# Nanobody substitutions against an Ssb-like OB fold protein

The target is the single-stranded DNA binding protein Ssb-like OB fold domain-containing protein from the TACK group.

Target sequence: MSDIKEGDNEINIEAEVVEKSYAREVRSKYGRVLMVADATLKDETGKITMTLWNEQVKQVMVGDKVKIENGYAKSFRNILQLSTGKYGKLTVI

Starting nanobody, numbered sequentially rather than by an antibody scheme: QLQLVESGGGLVQAGGSMRLSCAASRNIIDLSMGWHRQAPGKQRELVAKIFDDYTLEADSVKGRFTISRDNTKNTVYLQMNSLKVEDTAVYYCAASYPGEPRTYWGQGTQVTVSS

Modelled complex:
Amino acid sequence: MSDIKEGDNEINIEAEVVEKSYAREVRSKYGRVLMVADATLKDETGKITMTLWNEQVKQVMVGDKVKIENGYAKSFRNILQLSTGKYGKLTVI
Amino acid sequence: QLQLVESGGGLVQAGGSMRLSCAASRNIIDLSMGWHRQAPGKQRELVAKIFDDYTLEADSVKGRFTISRDNTKNTVYLQMNSLKVEDTAVYYCAASYPGEPRTYWGQGTQVTVSS
């Protein structure tokens, strides 16, 4: 996890969800309403913020262990954020 | 505070069946709920999860375990069939309100599968 940098893709990690924000609604540029929350993932090397979208918000709980396959990292307001995006997969394990 | 109480655990022979129950102190209609387990010396792992109209079971139990719920009894169930010795663990019920940060955990129930 500590090796993840902005612009990285094909990210594969396993981590514990140690914090989660309240969910909020945002509007996409196409007018769709999306549900969004931020989760803090932790492993033995550090922490990263992950963006949860829509059903991921309901699927993921604090205390879960999650596996991310083919994730990507992008900074938002100087905070590195992990996401599955269209091509990645989140699994609660 | 939402409280969760597991029941139904115990000793069972390999190949047997057992049903766990998780009674909630509040209405469960809007909750995301699930079962996790922890065997001695291992990390806690997901067994099954239910939210909205979706259910999922972990690959290690798929086809053998089924999660379900009865909203009128505020209870979530785990039907465990074709039990194996490796299913031996403490089983925990978990729940959260999907838009909120907190997860509520039960105290756990022991399942022991003997060969």
């Amino acid at each position: 996890m500590s090796d993840i940098k902005e612009g990285d893709n094909e990210i594969n990690i396993e981590a514990e969800v140690v914090e989660k924000s309240y969910a909020r609604e945002v509007r996409s540029k196409y007018g769709r309403v999306l549900m969004v929350a931020d989760a803090t993932l932790k492993d033995e090397t550090g922490k990263i913020t992950m963006t949860l979208w829509n059903e991921q918000v309901k699927q993921v709980m604090v205390g879960d262990k999650v596996k991310i396959e083919n994730g990507y990292a992008k900074s938002f307001r100087n905070i590195l954020q992990l996401s599955t995006g269209k091509y990645g997969k989140l699994t609660v394990i | 505070q939402l409280q969760l109480v597991e029941s139904g655990g115990g000793l069972v022979q390999a190949g047997g069946s057992m049903r766990l129950s998780c009674a909630a102190s509040r209405n469960i209609i809007d909750l995301s709920m699930g079962w996790h387990r922890q065997a001695p010396g291992k990390q806690r792992e997901l067994v099954a999860k239910i939210f909205d109209d979706y259910t999922l079971e972990a690959d290690s139990v798929k086809g053998r375990f089924t999660i379900s719920r009865d909203n009128t009894k505020n209870t979530v169930y785990l039907q465990m069939n074709s039990l194996k010795v490796e299913d031996t663990a403490v089983y925990y019920c978990a729940a959260s309100y999907p838009g909120e940060p907190r997860t509520y955990w039960g105290q756990g129930t022991q399942v022991t599968v003997s060969s």

All structures and effects on binding here are computed predictions, not measurements.

## CDR2 and its neighbouring loops

Is the binder mutant Met33→Val/Asp52→Leu affinity-enhancing, affinity-reducing or neutral? It is predicted to be affinity-reducing, so the starting design remains the incumbent, the best design so far. In CDR2, Asp52 lies against target Lys58 and forms a salt bridge that leucine cannot make, while Met33 in CDR1 only grazes target Met61. Losing the charge pair is a plausible cause, but the mutant has no reliable bound model to confirm it.

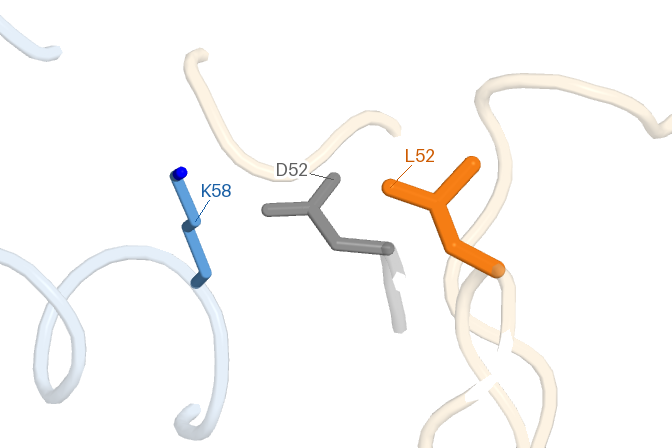
Binder Asp52→Leu is shown with target Lys58, the old side chain in gray, the new one in orange and the target residue in blue. Only one of the repeated predictions is pictured each time, with dashes for its possible hydrogen bonds; some don't hold up in repeat predictions, and the text doesn't count them.

Is Lys49→Val/Glu100→Val expected to increase affinity? No, a decrease is expected. Lys49 in CDR2 forms a salt bridge with target Asp64, hydrogen-bonds to the backbone of target Gln59, and touches both Gln59 and Val92. Glu100 in CDR3 rests on target Tyr22. Valine lacks lysine's reach and charge, which may explain the decline, although the mutant's placement is uncertain.

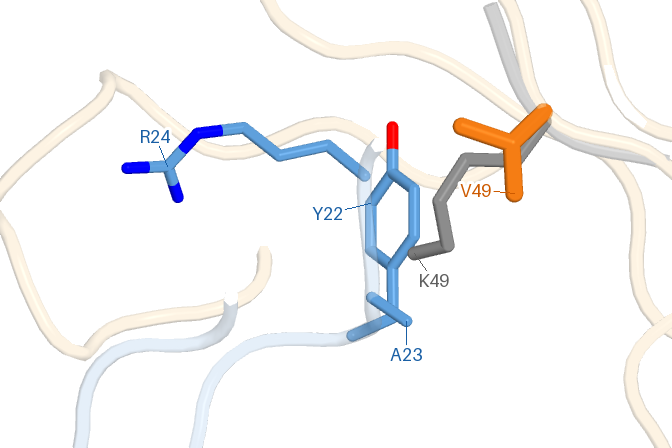
Lys49→Val is shown with target Tyr22, Ala23 and Arg24, with the old binder overlaid on the new pose.

## Along CDR3

What is the expected outcome of Pro98→Met/Gly99→Phe relative to the incumbent? Binding is predicted to be impaired. Both CDR3 residues hydrogen-bond through their backbones, Pro98 to target Lys20 and Gly99 to the backbone of target Ala23. Pro98 also leans on target Lys58. Proline and glycine strongly influence loop shape, so replacing both may misalign these bonds, but no dependable complex emerges.

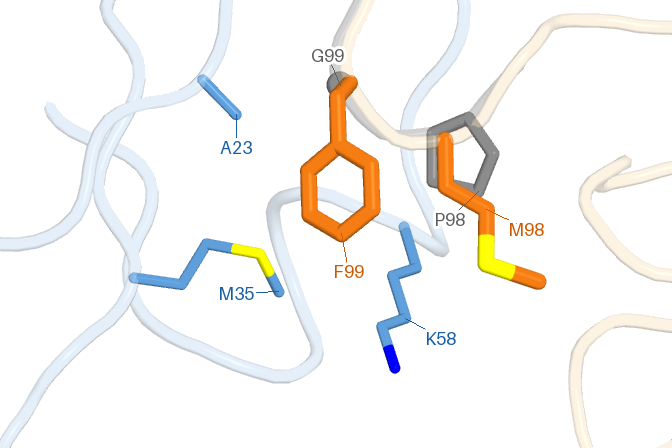
Pro98→Met/Gly99→Phe is shown with target Ala23, Met35 and Lys58.

What does Thr103→Asn do to affinity? It lowers predicted affinity sharply. Thr103 in CDR3 nestles against target Met61 and Val62 and hydrogen-bonds to the Val62 backbone. Asparagine can also form hydrogen bonds but lacks threonine's methyl group, which probably suits this nonpolar patch. The mutant's contacts are unresolved, yet the loss belongs to this one substitution.

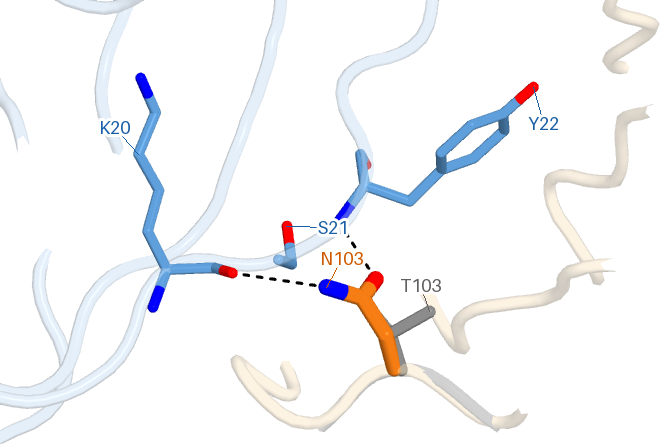
Thr103→Asn appears with target Lys20, Ser21 and Tyr22, with the old binder overlaid on the new pose.

Might Asp52→Asn/Ala95→Leu bind more poorly? Yes, poorer binding is expected. Asparagine keeps roughly the shape of Asp52 but removes the charge that pairs with target Lys58. Leucine adds bulk in CDR3, where Ala95 just brushes target Met61. Either could be responsible, and the mutant cannot be placed with confidence.

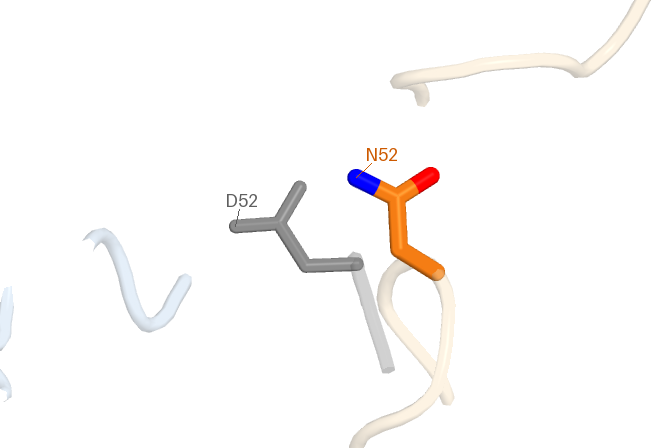
Asp52→Asn is shown with the old binder overlaid on the new pose and no target residue near enough to draw.

How should Gly99→Ser rank against the incumbent? It ranks higher in predicted binding and becomes the new incumbent. Ser99 keeps the backbone hydrogen bond with target Ala23, while framework Trp105 loses contact with target Gly63. The contacts do not explain the gain, though serine may steady the loop by being less flexible than glycine.

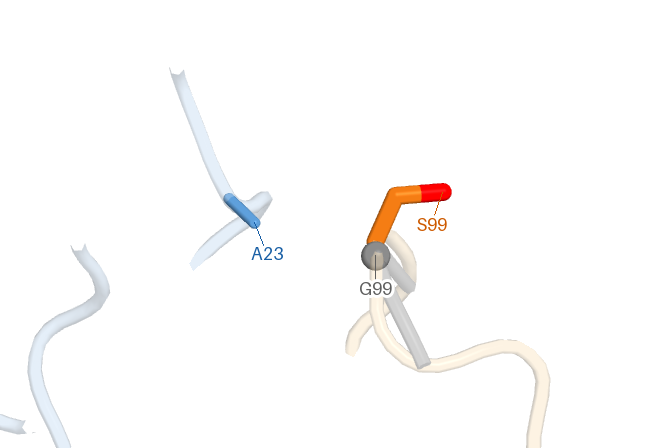
Gly99→Ser is shown with target Ala23.

## Around target Lys58, Gln59 and Met61

Does Ser32→Thr/Leu56→Ile enhance affinity, reduce it or leave it alone? It enhances predicted affinity, and both substitutions join Ser99 in the incumbent. In CDR1, Thr32 preserves serine's hydrogen bond to the backbone of target Lys58 and adds contact with Met61. In CDR2, Ile56 settles against target Gln59, which leucine only skims. Both conservative changes appear to tighten the fit, and neither can be credited alone.

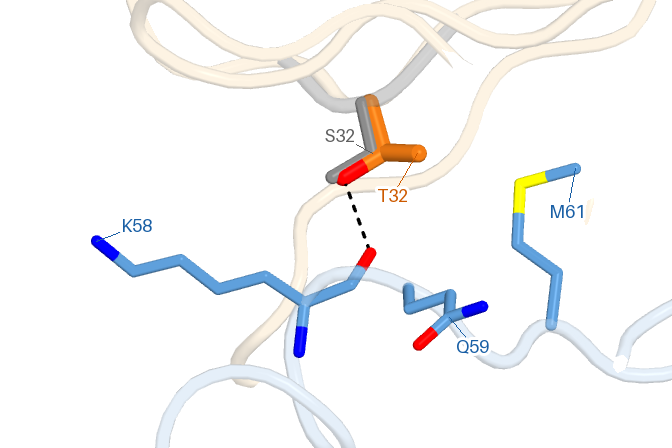
Ser32→Thr is shown with target Lys58, Gln59 and Met61.

How is Ala94→Ser/Thr103→Asn likely to fare against the incumbent? Predicted binding is greatly impaired. Position 94 in CDR3 hardly reaches target Met61 with either side chain. Asn103 retains the Met61 contact and the hydrogen bond to the backbone of target Val62, but no longer packs against that valine. Elsewhere, binder Arg44 and Pro98 lose their hydrogen bonds to target Gly63 and Lys20, respectively, and binder Leu46 loses its packing with target Ile93. Since Asn103 is damaging by itself, it is the likelier cause.

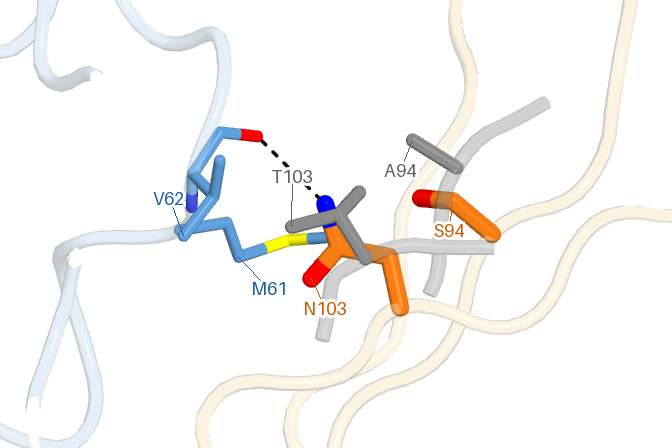
Ala94→Ser/Thr103→Asn is shown with target Met61 and Val62.

## CDR2 and CDR3 together

Should Asp52→Phe/Pro101→Asp increase affinity? No, a large decrease is expected, and the binding mode is unclear. Phenylalanine cannot form the salt bridge to target Lys58. In CDR3, aspartate replaces a rigid proline ring that sits against target Lys20 and Tyr22, so two separate parts of the interface may suffer.

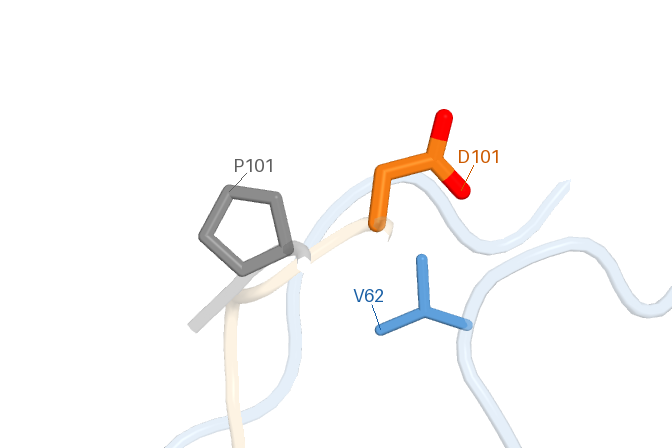
Pro101→Asp appears with target Val62, with the old binder overlaid on the new pose.

What does Asp52→Ser/Ser96→Arg do to affinity? It lowers modelled affinity steeply, leaving no trustworthy bound arrangement. Serine gives up the charge pair with target Lys58. In CDR3, the small Ser96 touches target Met61, and a long, charged arginine may be hard to accommodate beside that nonpolar side chain.

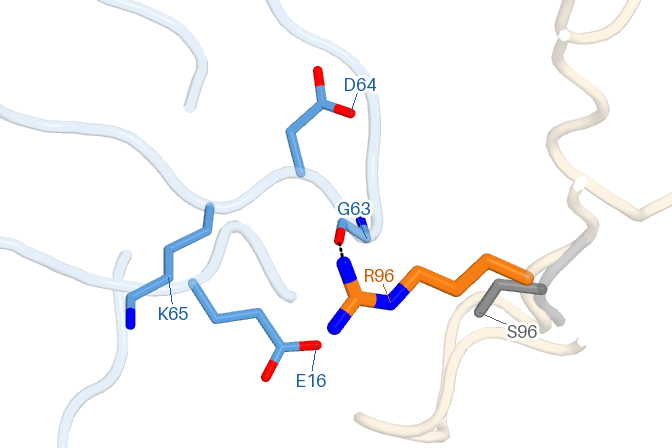
Ser96→Arg appears with target Glu16, Gly63, Asp64 and Lys65, with the old binder overlaid on the new pose.

Might Ile56→Tyr/Ser96→Glu bind more poorly? Yes, much poorer binding is expected. Tyrosine puts a large ring where Ile56 fits against target Gln59, and glutamate puts a charge where Ser96 meets target Met61. Crowding or charge burial could account for the loss, though the new contacts cannot be established.

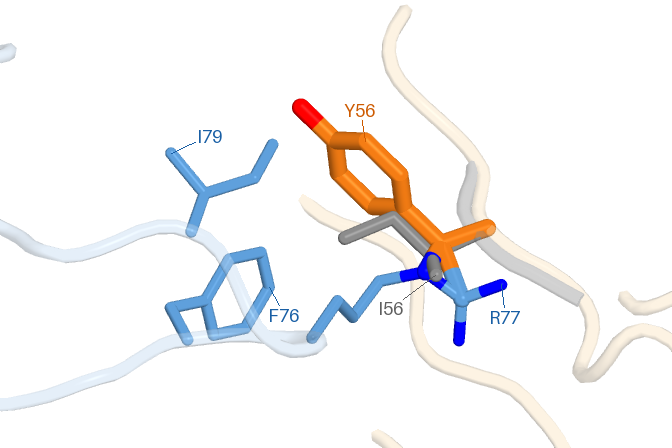
Ile56→Tyr appears with target Phe76, Arg77 and Ile79, with the old binder overlaid on the new pose.

Where does Lys49→His/Pro101→Tyr rank against the incumbent? It falls far below in predicted binding, without a convincing docked position. Histidine is shorter than lysine and mostly neutral, so it probably cannot maintain the links to target Asp64 and the Gln59 backbone. Tyrosine also removes the proline that rests on target Lys20 and Tyr22.

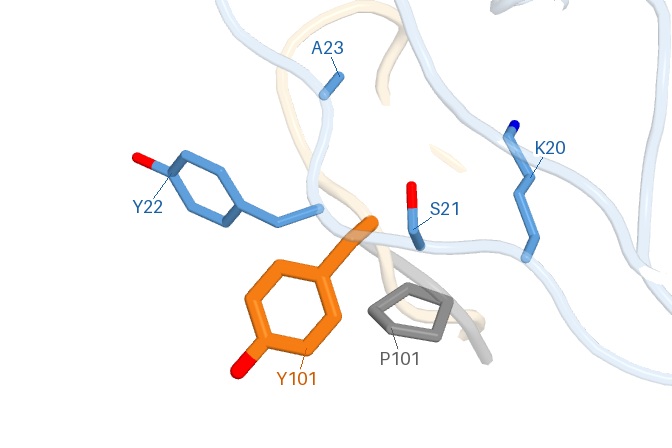
Pro101→Tyr is shown with target Lys20, Ser21, Tyr22 and Ala23.

Is Asp52→Ser/Pro101→Leu affinity-enhancing, affinity-reducing or neutral? It is computed to be strongly affinity-reducing. Serine again cannot supply a salt bridge to target Lys58. Leucine offers nonpolar surface for target Lys20 and Tyr22 but lacks proline's backbone constraint. The geometry is uncertain, and the two effects cannot be separated.

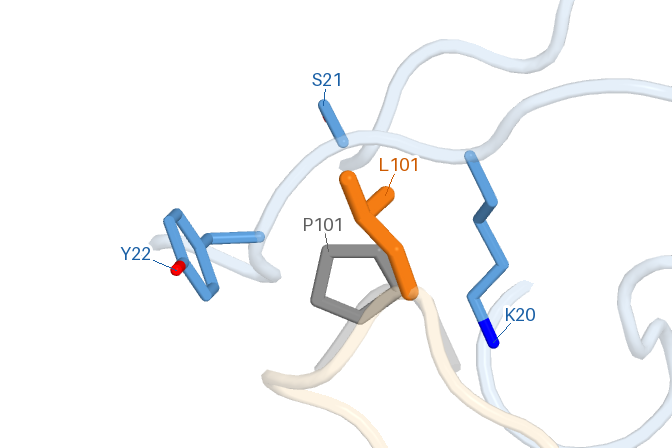
Pro101→Leu is shown with target Lys20, Ser21 and Tyr22.

## The tip of CDR3

Is Ser96→Gly/Ser99→Lys expected to increase affinity? Yes, an increase is expected, and this mutant becomes the incumbent, retaining Thr32 and Ile56. Lys99 keeps the backbone hydrogen bond with target Ala23 and now also lies against Ala23 and Met35. Gly96 keeps only a glancing contact with target Met61. Lysine's long hydrocarbon stem plausibly adds useful packing, but glycine may contribute by letting the loop adjust.

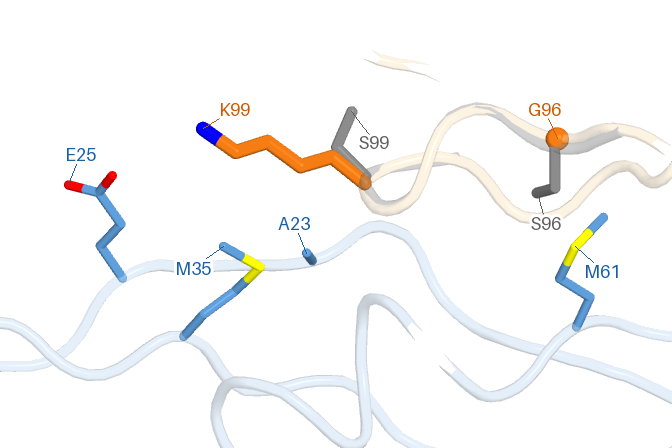
Ser96→Gly/Ser99→Lys is shown with target Ala23, Glu25, Met35 and Met61.

What outcome is expected for Lys99→Ile relative to the incumbent? Binding is predicted to be severely impaired. Ile99 preserves both the backbone bond and the packing with target Ala23 but misses Met35, and binder Pro101 loses contact with target Lys20. Nonpolar character alone seems insufficient here: a shorter, branched side chain may lack the reach and also disturb the loop.

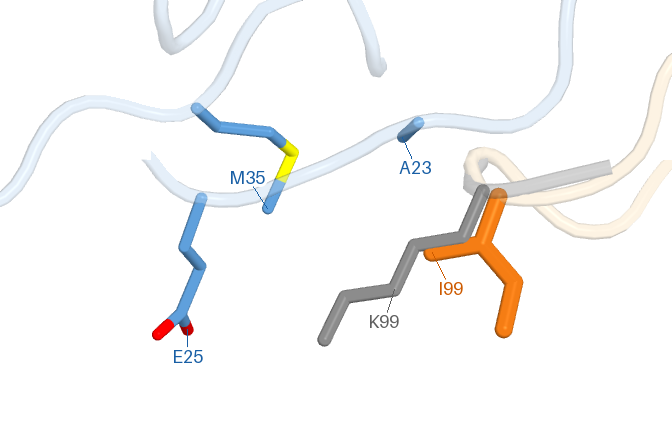
Lys99→Ile is shown with target Ala23, Glu25 and Met35.

What does Pro101→Met do to affinity? It lowers predicted affinity greatly. Met101 still touches target Lys20 and Tyr22 and adds Ser21, while neighbouring binder Glu100 loses contact with Tyr22. That small exchange hardly explains so large a drop, suggesting that proline matters for the shape it gives the loop.

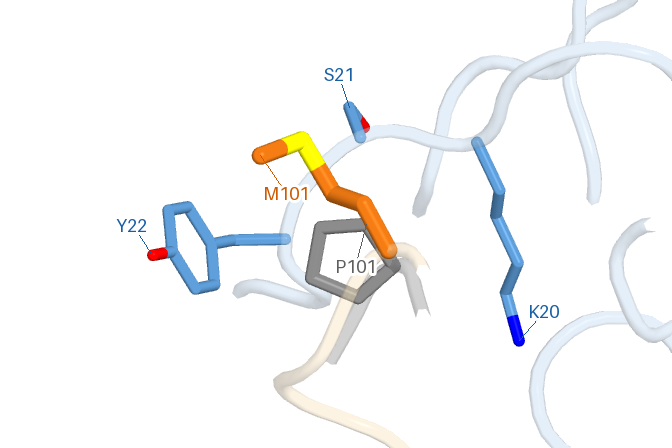
Pro101→Met is shown with target Lys20, Ser21 and Tyr22.

Could Pro98→Gln/Pro101→Arg bind more poorly? Yes, far poorer binding is expected. Gln98 stays against target Lys58 but loses the backbone hydrogen bond to Lys20. Arg101 touches target Lys20 and Ser21 but gives up Tyr22. Binder Lys99 also loses its backbone bond with target Ala23, and binder Glu100 its contact with Tyr22. New packing between binder Tyr54 and target Glu55 does not compensate. Losses at four consecutive residues suggest that one or both prolines hold the tip in register.

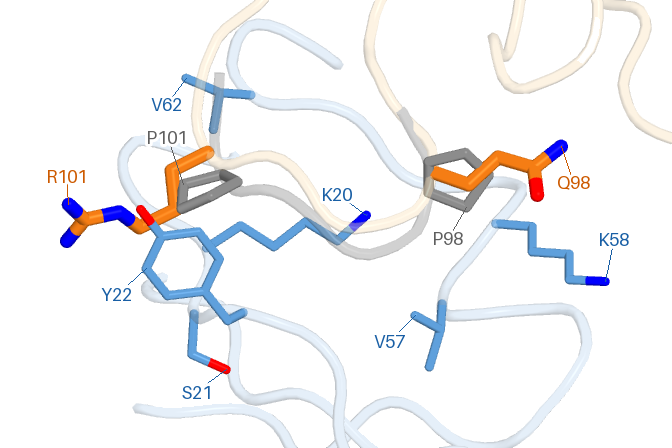
Pro98→Gln/Pro101→Arg is shown with target Lys20, Ser21, Tyr22, Val57, Lys58 and Val62.

## Acidic positions in CDR3 and CDR2

How should Ala95→Arg/Glu100→Lys rank against the incumbent? It ranks far lower in predicted binding and yields no reliable complex. Arginine adds bulk and charge where Ala95 scarcely meets target Met61, while lysine reverses the charge of the residue resting on target Tyr22. Crowding or repulsion from the target's nearby lysines may be involved.

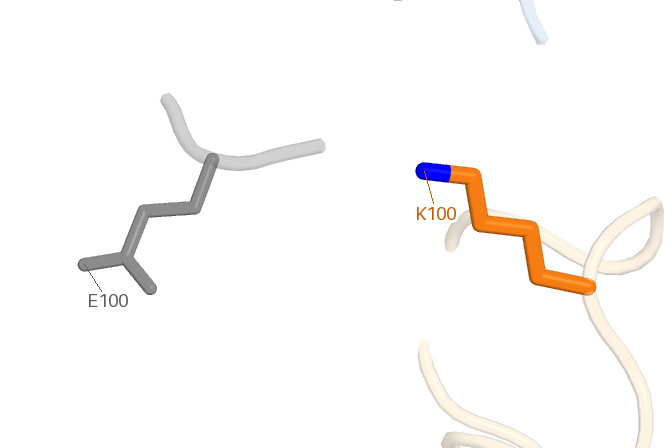
Glu100→Lys is shown with the old binder overlaid on the new pose and no target residue near enough to draw.

Does Asp52→Leu/Ile56→Phe enhance affinity, reduce it or leave it unchanged? It greatly reduces predicted affinity, and its contacts are unresolved. In the incumbent, Asp52 sits near the like-charged target Glu55 while pairing with Lys58. Leucine would remove that repulsion but also the salt bridge, and phenylalanine may be too bulky where Ile56 meets target Gln59.

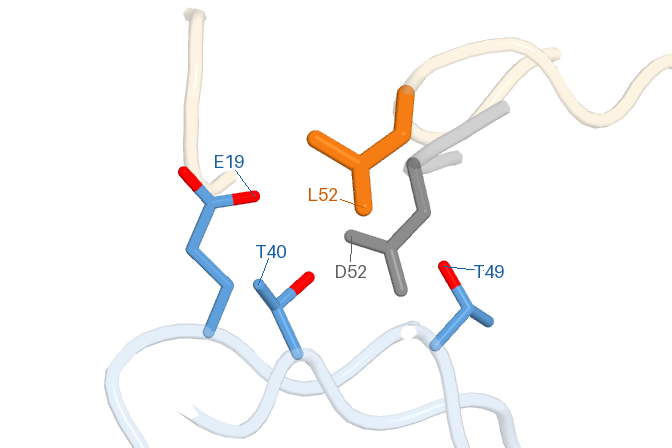
Asp52→Leu appears with target Glu19, Thr40 and Thr49, with the old binder overlaid on the new pose.

## The whole interface

The best design carries Ser32→Thr/Leu56→Ile/Ser96→Gly/Gly99→Lys. Its predicted binding is far better than that of the starting design, and its interface is modelled with moderate confidence.

Final sequence: QLQLVESGGGLVQAGGSMRLSCAASRNIIDLTMGWHRQAPGKQRELVAKIFDDYTIEADSVKGRFTISRDNTKNTVYLQMNSLKVEDTAVYYCAAGYPKEPRTYWGQGTQVTVSS

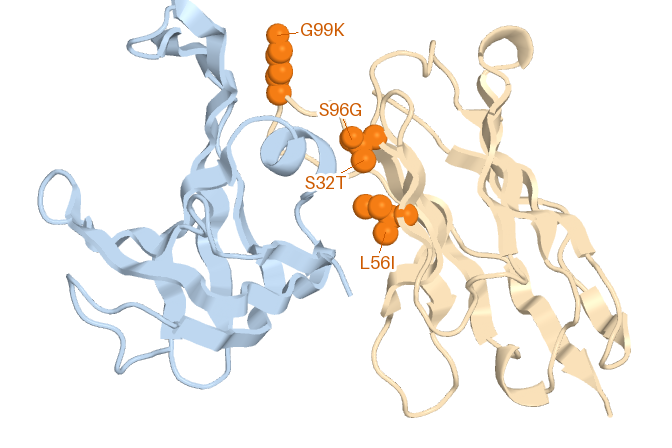
The final complex is shown with the target in pale blue, the binder in pale orange and the side chains that differ from the start as orange spheres.

Around target Lys58, Gln59 and Met61, the predictions favor complementary charge and close packing. Binder Asp52 pairs with target Lys58, and binder Lys49 reaches target Asp64 and the Gln59 backbone. The binder's Thr32 supplies both a hydrogen bond and packing, with Phe51 and Ile56 adding nonpolar surface. Every mutant replacing Asp52 or Lys49 fares worse, though each carries a second substitution.

In CDR3, the predictions favor prolines at 98 and 101 near target Lys20 and Tyr22, with Glu100 retained. They also favor a long, unbranched lysine at 99 that reaches target Met35, accompanied by glycine at 96, and threonine at 103 to bond with the backbone of target Val62. Framework Gln43, Arg44 and Leu46, all untested, complete the interface at target Lys65, Gly63, Val92 and Ile93.

The clearest substitutions to avoid are Thr103→Asn, Pro101→Met and Lys99→Ile, each of which causes a large predicted loss alone. With less certainty, the paired mutants also argue against bulky or charged side chains at binder positions 95 and 96, aromatic rings at 56, and removing the charges at 49 and 52.